Shaping a minibinder for a TetR family regulator

An isoleucine on a loop between helices lies at the heart of this site on a TetR family transcriptional regulator, flanked by nonpolar and charged residues. Our binder is a 71-residue helical miniprotein. The structures and all effects on binding described here are computed, not measured.

The target sequence: MTNRKSQIIELTLKNIQEKGFTSFSYDHLAKELGVTKASIHYHFEKKEDLGVAVCERIQKGLGDVYILTKESAIAAEEKPFAFILQRIKFLEQNGVCPISALQADYQELSQAMQEKIQQLSQMEVDVLVDLLQDAKQHGSLKSTEDLEALAILLISSTKGALQYKRVLGEDFFHKMLEQLKELLK

The starting binder: MEKKELYSKLEDLRDDLFEEELEALAKLKEFKKEHPDLFTDEEFEEIKSAITKFFSELYQIIEEAMEEAEQ

Backbone model:
């Protein structure tokens, strides 16, 4: 039961990264898992219930990496970029950021989903601002007064780079990462 | 090996070690959650400090090599 529930969440997360939230159905999930549609409805009565659970799964992952990054011995000035790299390292091949995929579908989603995506998006900014603030206090960080704008720049450019990687390949992605490193010097 | 290529390989190594550090810290946190009465909070903090001290020493060695490669 708990193992099945997690399998449904993880498969849905994969589908969101590849095709977005609006493109999957319980029929498709059941077929891919080799189970009945009733088995999926047992755990998640409505598609919205599954969507909220996926958002909570993403939020937990984001928080876990943030806390561990804070606890790490790596130098404070390295933590913002290391955190970003860690977050993207385990994406499906040619996958996009799942937060980015949900944001793209945002206007088509229920109010409950919209509220979760807002909370998740704000959390993503807030944790990176905290890491940037620590980096500024304990090391050399390029002189900038608006850490929230810098966080948004880093987040959005990284997410965009993943989309370009899907289309133009790995060499383009590495070029973008090198430019992001230069911005943080 | 060119110094620019060496610097990049050392960066990759540091990034890989960061992943290992996070995995070790995550494993300790999971162990504490599963067995909260085996060690005091101070003993868990001692173990955590030993992990971060070990990786701190590795980072220092790699970063010194990176600086030399940049010269």
């Amino acid at each position: 039961m708990t193992n099945r529930k997690s399998q449904i969440i993880e498969l849905t997360l994969k589908n969101i990264q590849e095709k977005g939230f609006t493109s999957f159905s319980y029929d498709h999930l059941a077929k891919e898992l080799g189970v009945t549609k009733a088995s999926i409805h047992y755990h998640f009565e409505k598609k919205e219930d599954l969507g909220v659970a996926v958002c909570e799964r993403i939020q937990k992952g984001l928080g876990d990496v943030y806390i561990l990054t804070k606890e790490s011995a790596i130098a404070a000035e390295e933590k913002p970029f290391a955190f970003i790299l860690q977050r993207i390292k385990f994406l499906e091949q040619n996958g996009v950021c799942p937060i980015s995929a949900l944001q793209a579908d945002y206007q088509e989603l229920s109010q409950a989903m919209q509220e979760k995506i807002q909370q998740l998006s704000q959390m993503e900014v807030d944790v990176l601002v905290d890491l940037l603030q620590d980096a500024k206090q304990h090391g050399s960080l390029k002189s900038t007064e608006d850490l929230e704008a810098l966080a948004i720049l880093l987040i959005s450019s990284t997410k965009g780079a993943l989309q370009y990687k899907r289309v133009l390949g790995e060499d383009f992605f590495h070029k973008m990462l090198e430019q992001l490193k230069e911005l943080l010097k | 090996m060119e110094k620019k290529e060496l610097y990049s390989k050392l960066e990759d190594l540091r990034d890989d070690l960061f992943e290992e550090e996070l995995e070790a810290l995550a494993k300790l946190k999971e162990f504490k959650k599963e067995h909260p009465d085996l060690f005091t909070d101070e003993e868990f903090e001692e173990i955590k400090s030993a992990i971060t001290k070990f990786f701190s020493e590795l980072y220092q060695i790699i970063e010194e090599a990176m600086e030399e490669a940049e010269q």

Each round mutates the best design so far and is compared with it.

We begin with F18L. The binder's Phe18, on its first helix, rests against the target's Thr69, Ser72, Ile74 and Ala82. Which way does predicted affinity shift? Downward. Leucine reaches only Ile74 and Ala82, and the binder's Glu21 loses its hydrogen bond to the target's Ser72. The smaller side chain probably underfills the space the ring occupies.

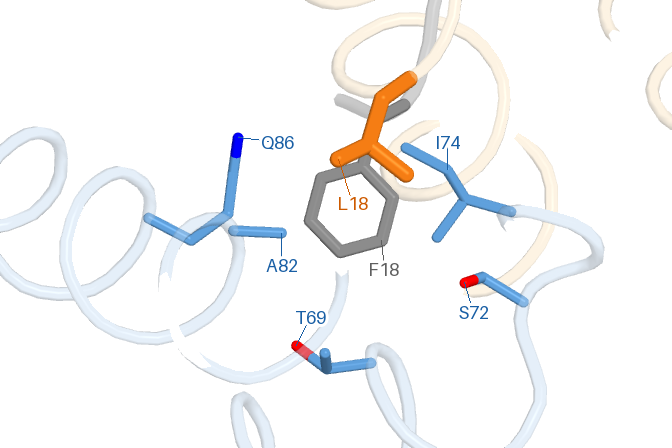
F18L beside the target's Thr69, Ser72, Ile74 and Ala82, with the old side chain gray, the new one orange and target residues blue. The close-ups each come from a single predicted structure, whose polar contacts are dashed; the text goes by what most predictions agree on, which may be fewer bonds.

K48A+Y59I alters the binder's second helix, where Lys48 forms a salt bridge with the target's Glu71 and Tyr59 lies against its Ala73 and Ile74. Keep or toss? Toss; predicted binding is far worse. No reliable bound arrangement emerges. A charge pair and an aromatic ring go together, so neither loss can be blamed alone.

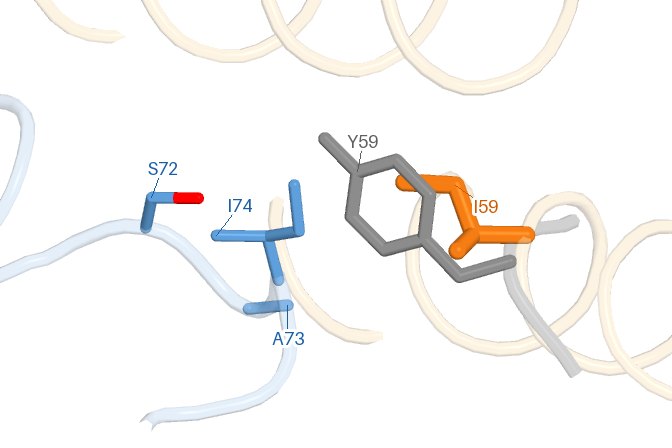
Y59I, laid onto the earlier design's pose, near the target's Ser72, Ala73 and Ile74.

The binder's Glu21 touches the target's Ser72 and Ala73, hydrogen-bonding to the serine and to the alanine's backbone. How would E21Q change the interaction? It is predicted to weaken it greatly. The complex no longer has a dependable pose. Glutamine is similar in size and can also hydrogen-bond, so the contacts do not explain so large a drop.

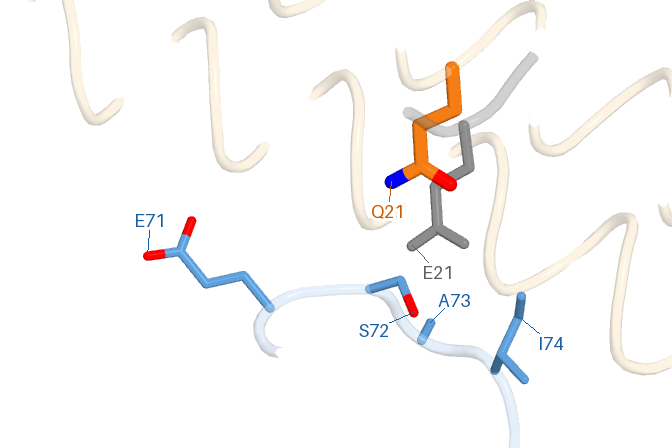
E21Q at the target's Glu71, Ser72, Ala73 and Ile74.

F18T+Y59W replaces both binder rings that touch the target's Ile74, with Phe18 also meeting Thr69, Ser72 and Ala82, and Tyr59 meeting Ala73. Would you expect weaker binding? Yes, much weaker binding is predicted. The binder cannot be placed with confidence. Threonine may leave a gap and tryptophan may crowd the loop, but their effects cannot be separated.

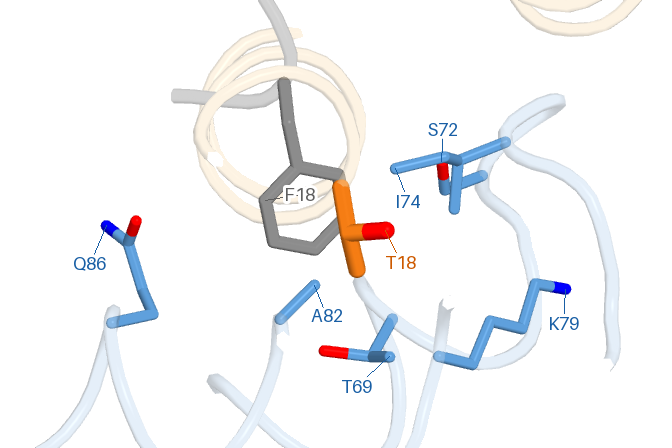
F18T, laid onto the earlier design's pose, among the target's Thr69, Ser72, Ile74, Ala82 and Gln86.

T52K changes a threonine on the binder's second helix that only grazes the target's Glu71 and Ala73. Does predicted affinity rise or fall? It rises, and Lys52 is carried forward. The lysine hydrogen-bonds to the backbone of Glu71, probably because its length brings a donor within reach of the carbonyl.

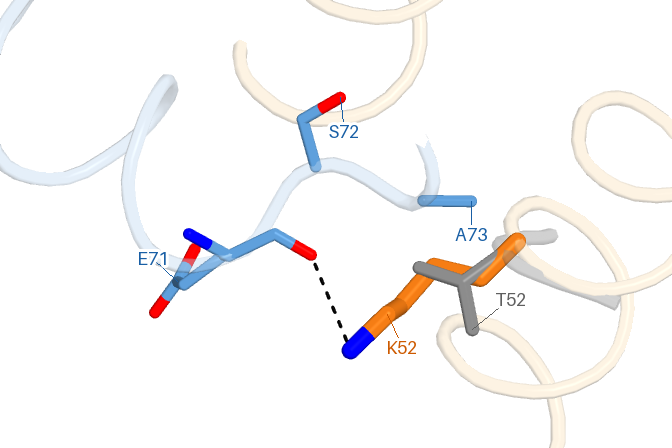
T52K next to the target's Glu71, Ser72 and Ala73.

The binder's Arg14 leans on the target's Ile74 and Glu78 and forms a salt bridge with the latter. Is R14F one to keep? No; modelled binding worsens. Phenylalanine holds on to Ile74 but loses Glu78, which now has the binder's similarly charged Glu63 nearby. The binder's Glu21 also loses its hydrogen bond to the target's Ser72. Arginine likely suits this spot by offering both a nonpolar stem and a positive tip.

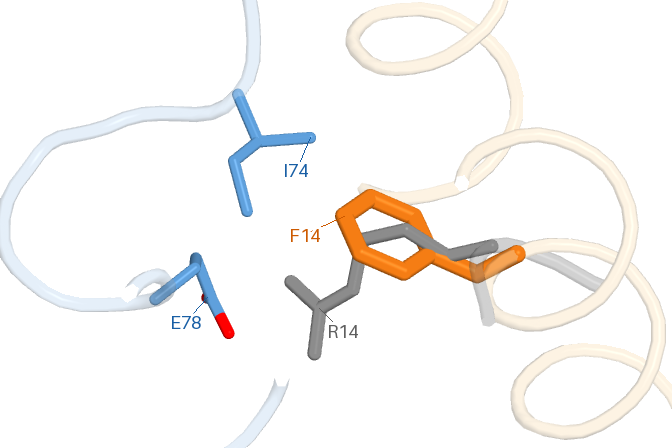
R14F with the target's Ile74 and Glu78.

What would E21Y do to the interaction, given the hydrogen bonds from the binder's Glu21 to the target's Ser72 and Ala73? It is expected to weaken it severely. No trustworthy pose is found. Tyrosine may be too long to fit against the loop, although size cannot explain the glutamine result.

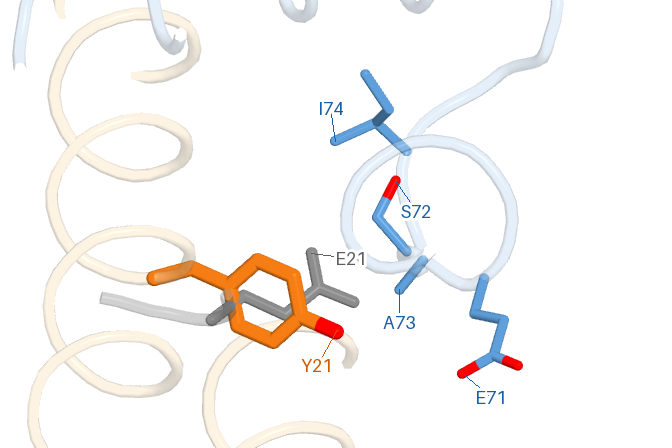
E21Y alongside the target's Ser72, Ala73 and Ile74.

F18Y adds a hydroxyl to the binder's Phe18, which now touches the target's Gln86 as well as Thr69, Ser72, Ile74 and Ala82. Should the variant bind less well? Yes, far less well in the prediction. Its placement becomes uncertain. Together with the leucine result, this suggests a snug pocket that needs filling but has no room for a polar tip.

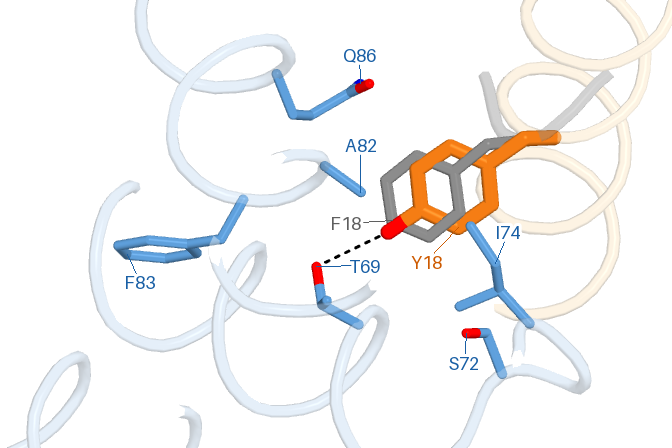
F18Y facing the target's Thr69, Ser72, Ile74, Ala82, Phe83 and Gln86.

E11D+F18L shortens the binder's Glu11, which pairs with the target's Lys181 near its Glu178, and again replaces the ring in that pocket. Where does predicted affinity go? Down. Asp11 keeps the salt bridge, but Leu18 again reaches only Ile74 and Ala82. The binder's Asp16 and Glu21 lose their bonds to the target's Lys89 and Ser72, respectively. Since F18L alone scores as a setback, it could account for this one.

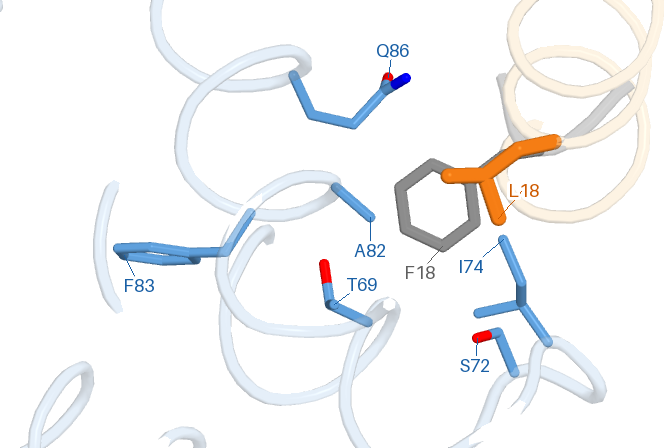
F18L, made together with E11D, near the target's Thr69, Ser72, Ile74, Ala82 and Gln86.

E21H puts an imidazole where the binder's glutamate bonds to the target's Ser72 and Ala73. Keep or toss? Either; predicted binding is about the same, and Glu21 stays. Histidine loses the hydrogen bond to Ser72, keeps the one to the Ala73 backbone and touches both residues plus Ile74. A negative charge thus appears dispensable, and the exact fit against the loop may matter more.

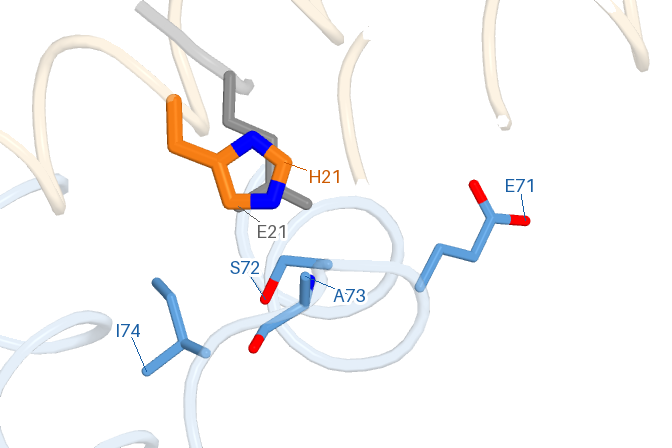
E21H against the target's Ser72, Ala73 and Ile74.

The binder's Lys52 donates a hydrogen bond to the backbone of the target's Glu71. How would K52R affect the interaction? The prediction is little change, so lysine remains. Arginine makes the same bond, suggesting that either long, positive donor serves.

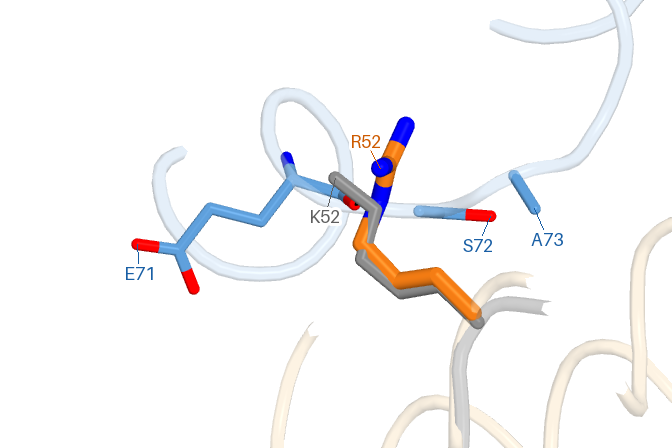
K52R near the target's Glu71, Ser72 and Ala73.

E19S shortens the binder's Glu19, which lies against the target's Gln86 and forms a salt bridge with its Lys89. Would you anticipate weaker binding? No, better binding is predicted, and Ser19 is adopted. Serine hydrogen-bonds to both Gln86 and Lys89 and sits against the lysine. A compact hydroxyl may fit here more neatly than a flexible glutamate, whose exposed salt bridge could be worth little.

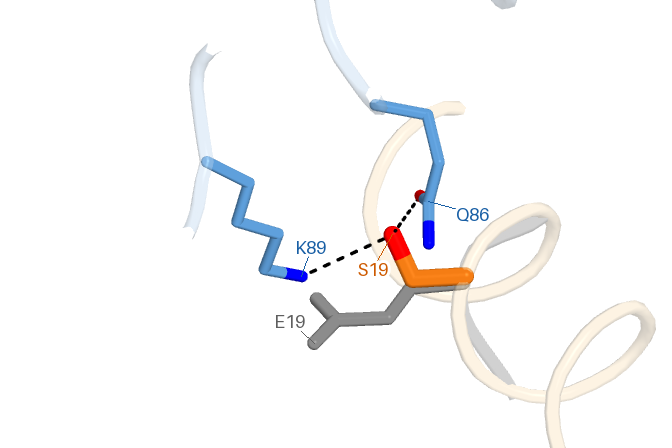
E19S with the target's Gln86 and Lys89.

In D15Y+E63K, the binder's Asp15 starts out touching the target's Leu85, while its Glu63 just brushes the target's Ala75. In which direction does predicted affinity move? Upward, and both mutations are carried forward. Tyr15 spreads over the target's Ile74, Phe81, Ala82 and Leu85 and hydrogen-bonds to Glu78. Lys63 makes no lasting contact, and the salt bridge from the binder's Asp16 to the target's Lys89 disappears. Covering a nonpolar patch is a plausible reason for the gain, but neither mutation is tested alone, and the charge reversal may contribute.

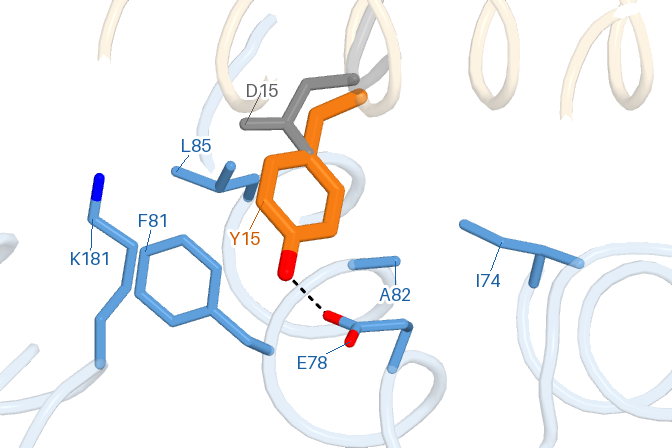
D15Y by the target's Ile74, Glu78, Phe81, Ala82 and Leu85.

The binder's Asp12 has no consistent contact with the target. Is D12Q worth keeping? It makes little difference to predicted binding, and Asp12 stays. Glutamine finds no partner either, which likely explains the indifference.

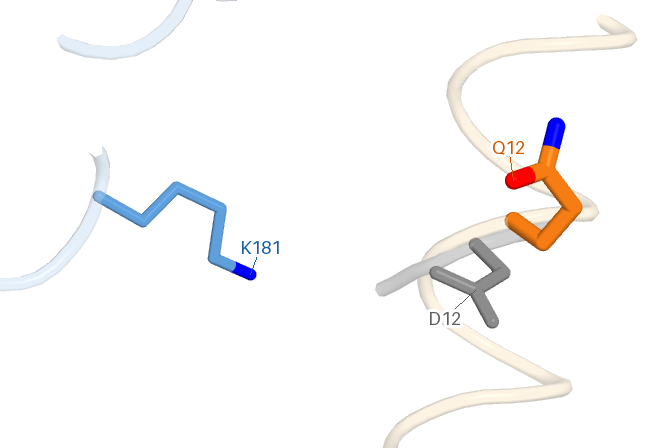
D12Q in the vicinity of the target's Lys181.

How would E11D on its own change the interaction, with the binder's Glu11 paired to the target's Lys181? It is expected to leave it much the same, so Glu11 is retained. Aspartate preserves the salt bridge, perhaps because the flexible lysine adjusts. This supports F18L as the cause of the earlier drop with E11D+F18L.

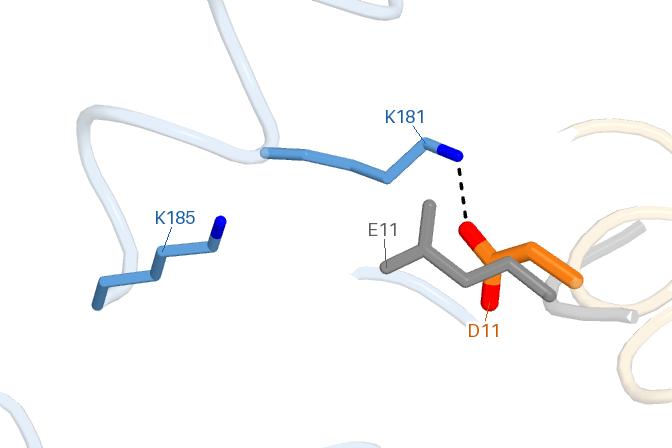
E11D near the target's Lys181 and Lys185.

E70Q removes a charge near the binder's C-terminus, where Glu70 does not steadily touch the target. Should it bind less well? No, comparable binding is predicted, and the glutamate stays. Glutamine also remains out of contact, so the position probably matters little.

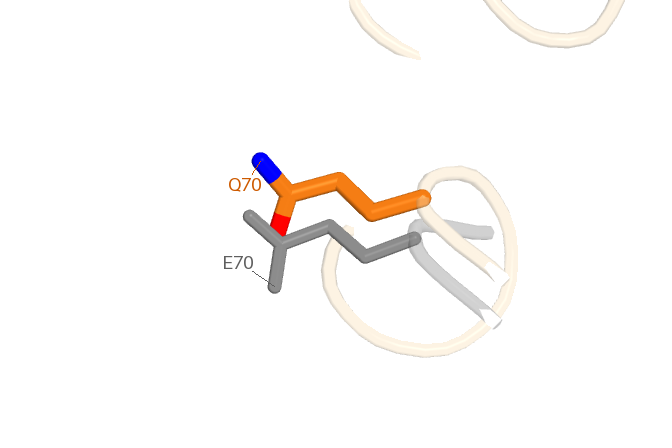
E70Q, with no target residue close enough to be drawn.

K48Y replaces the binder lysine that forms a salt bridge with the target's Glu71. Which way does predicted affinity shift? Neither way to speak of, and Lys48 is kept. Tyrosine lies against Glu71 and hydrogen-bonds to it, apparently making up for the lost charge pair.

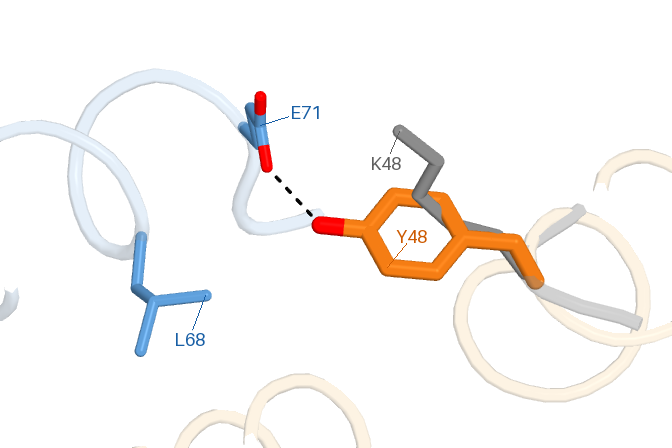
K48Y beside the target's Leu68 and Glu71.

The best design overall carries D15Y+E19S+T52K+E63K. It is predicted to bind far better than the starting design, with a confidently modelled interface.

Its sequence: MEKKELYSKLEDLRYDLFSEELEALAKLKEFKKEHPDLFTDEEFEEIKSAIKKFFSELYQIIKEAMEEAEQ

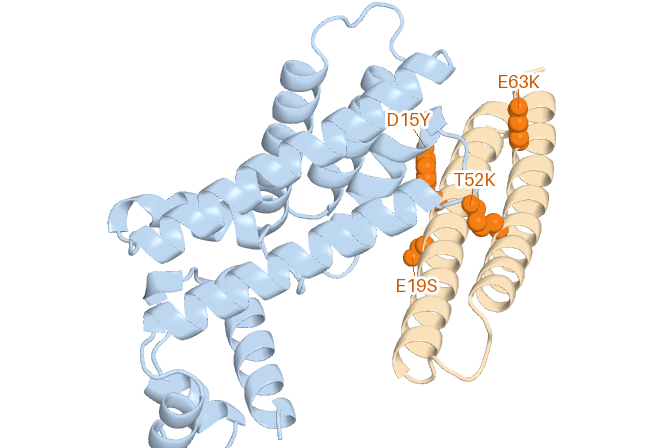
The whole final complex, with the target pale blue, the binder pale orange and the side chains that differ from the start as orange spheres.

For this target, the predictions favor a binder that surrounds Ile74 with nonpolar surface. That means phenylalanine at binder position 18, tyrosine at 15 (gained together with Lys63) and tyrosine at 59 (changed only alongside other mutations). The binder's Leu22 extends the packing to the target's Leu68 and Gln86.

Around that core, they favor well-fitted polar groups: arginine at binder position 14 for the target's Glu78, serine at 19 for Gln86 and Lys89, and glutamate or histidine at 21 for the backbone of Ala73. The target's Glu71 takes lysine or arginine from position 52 at its backbone, lysine or tyrosine from 48, and a salt bridge from the binder's Lys29. Either acid at position 11 pairs with the target's Lys181, while glutamine at 12 or 70 changes little.

The predictions argue against leucine or tyrosine at binder position 18, glutamine or tyrosine at 21, phenylalanine at 14, and the combinations K48A+Y59I and F18T+Y59W.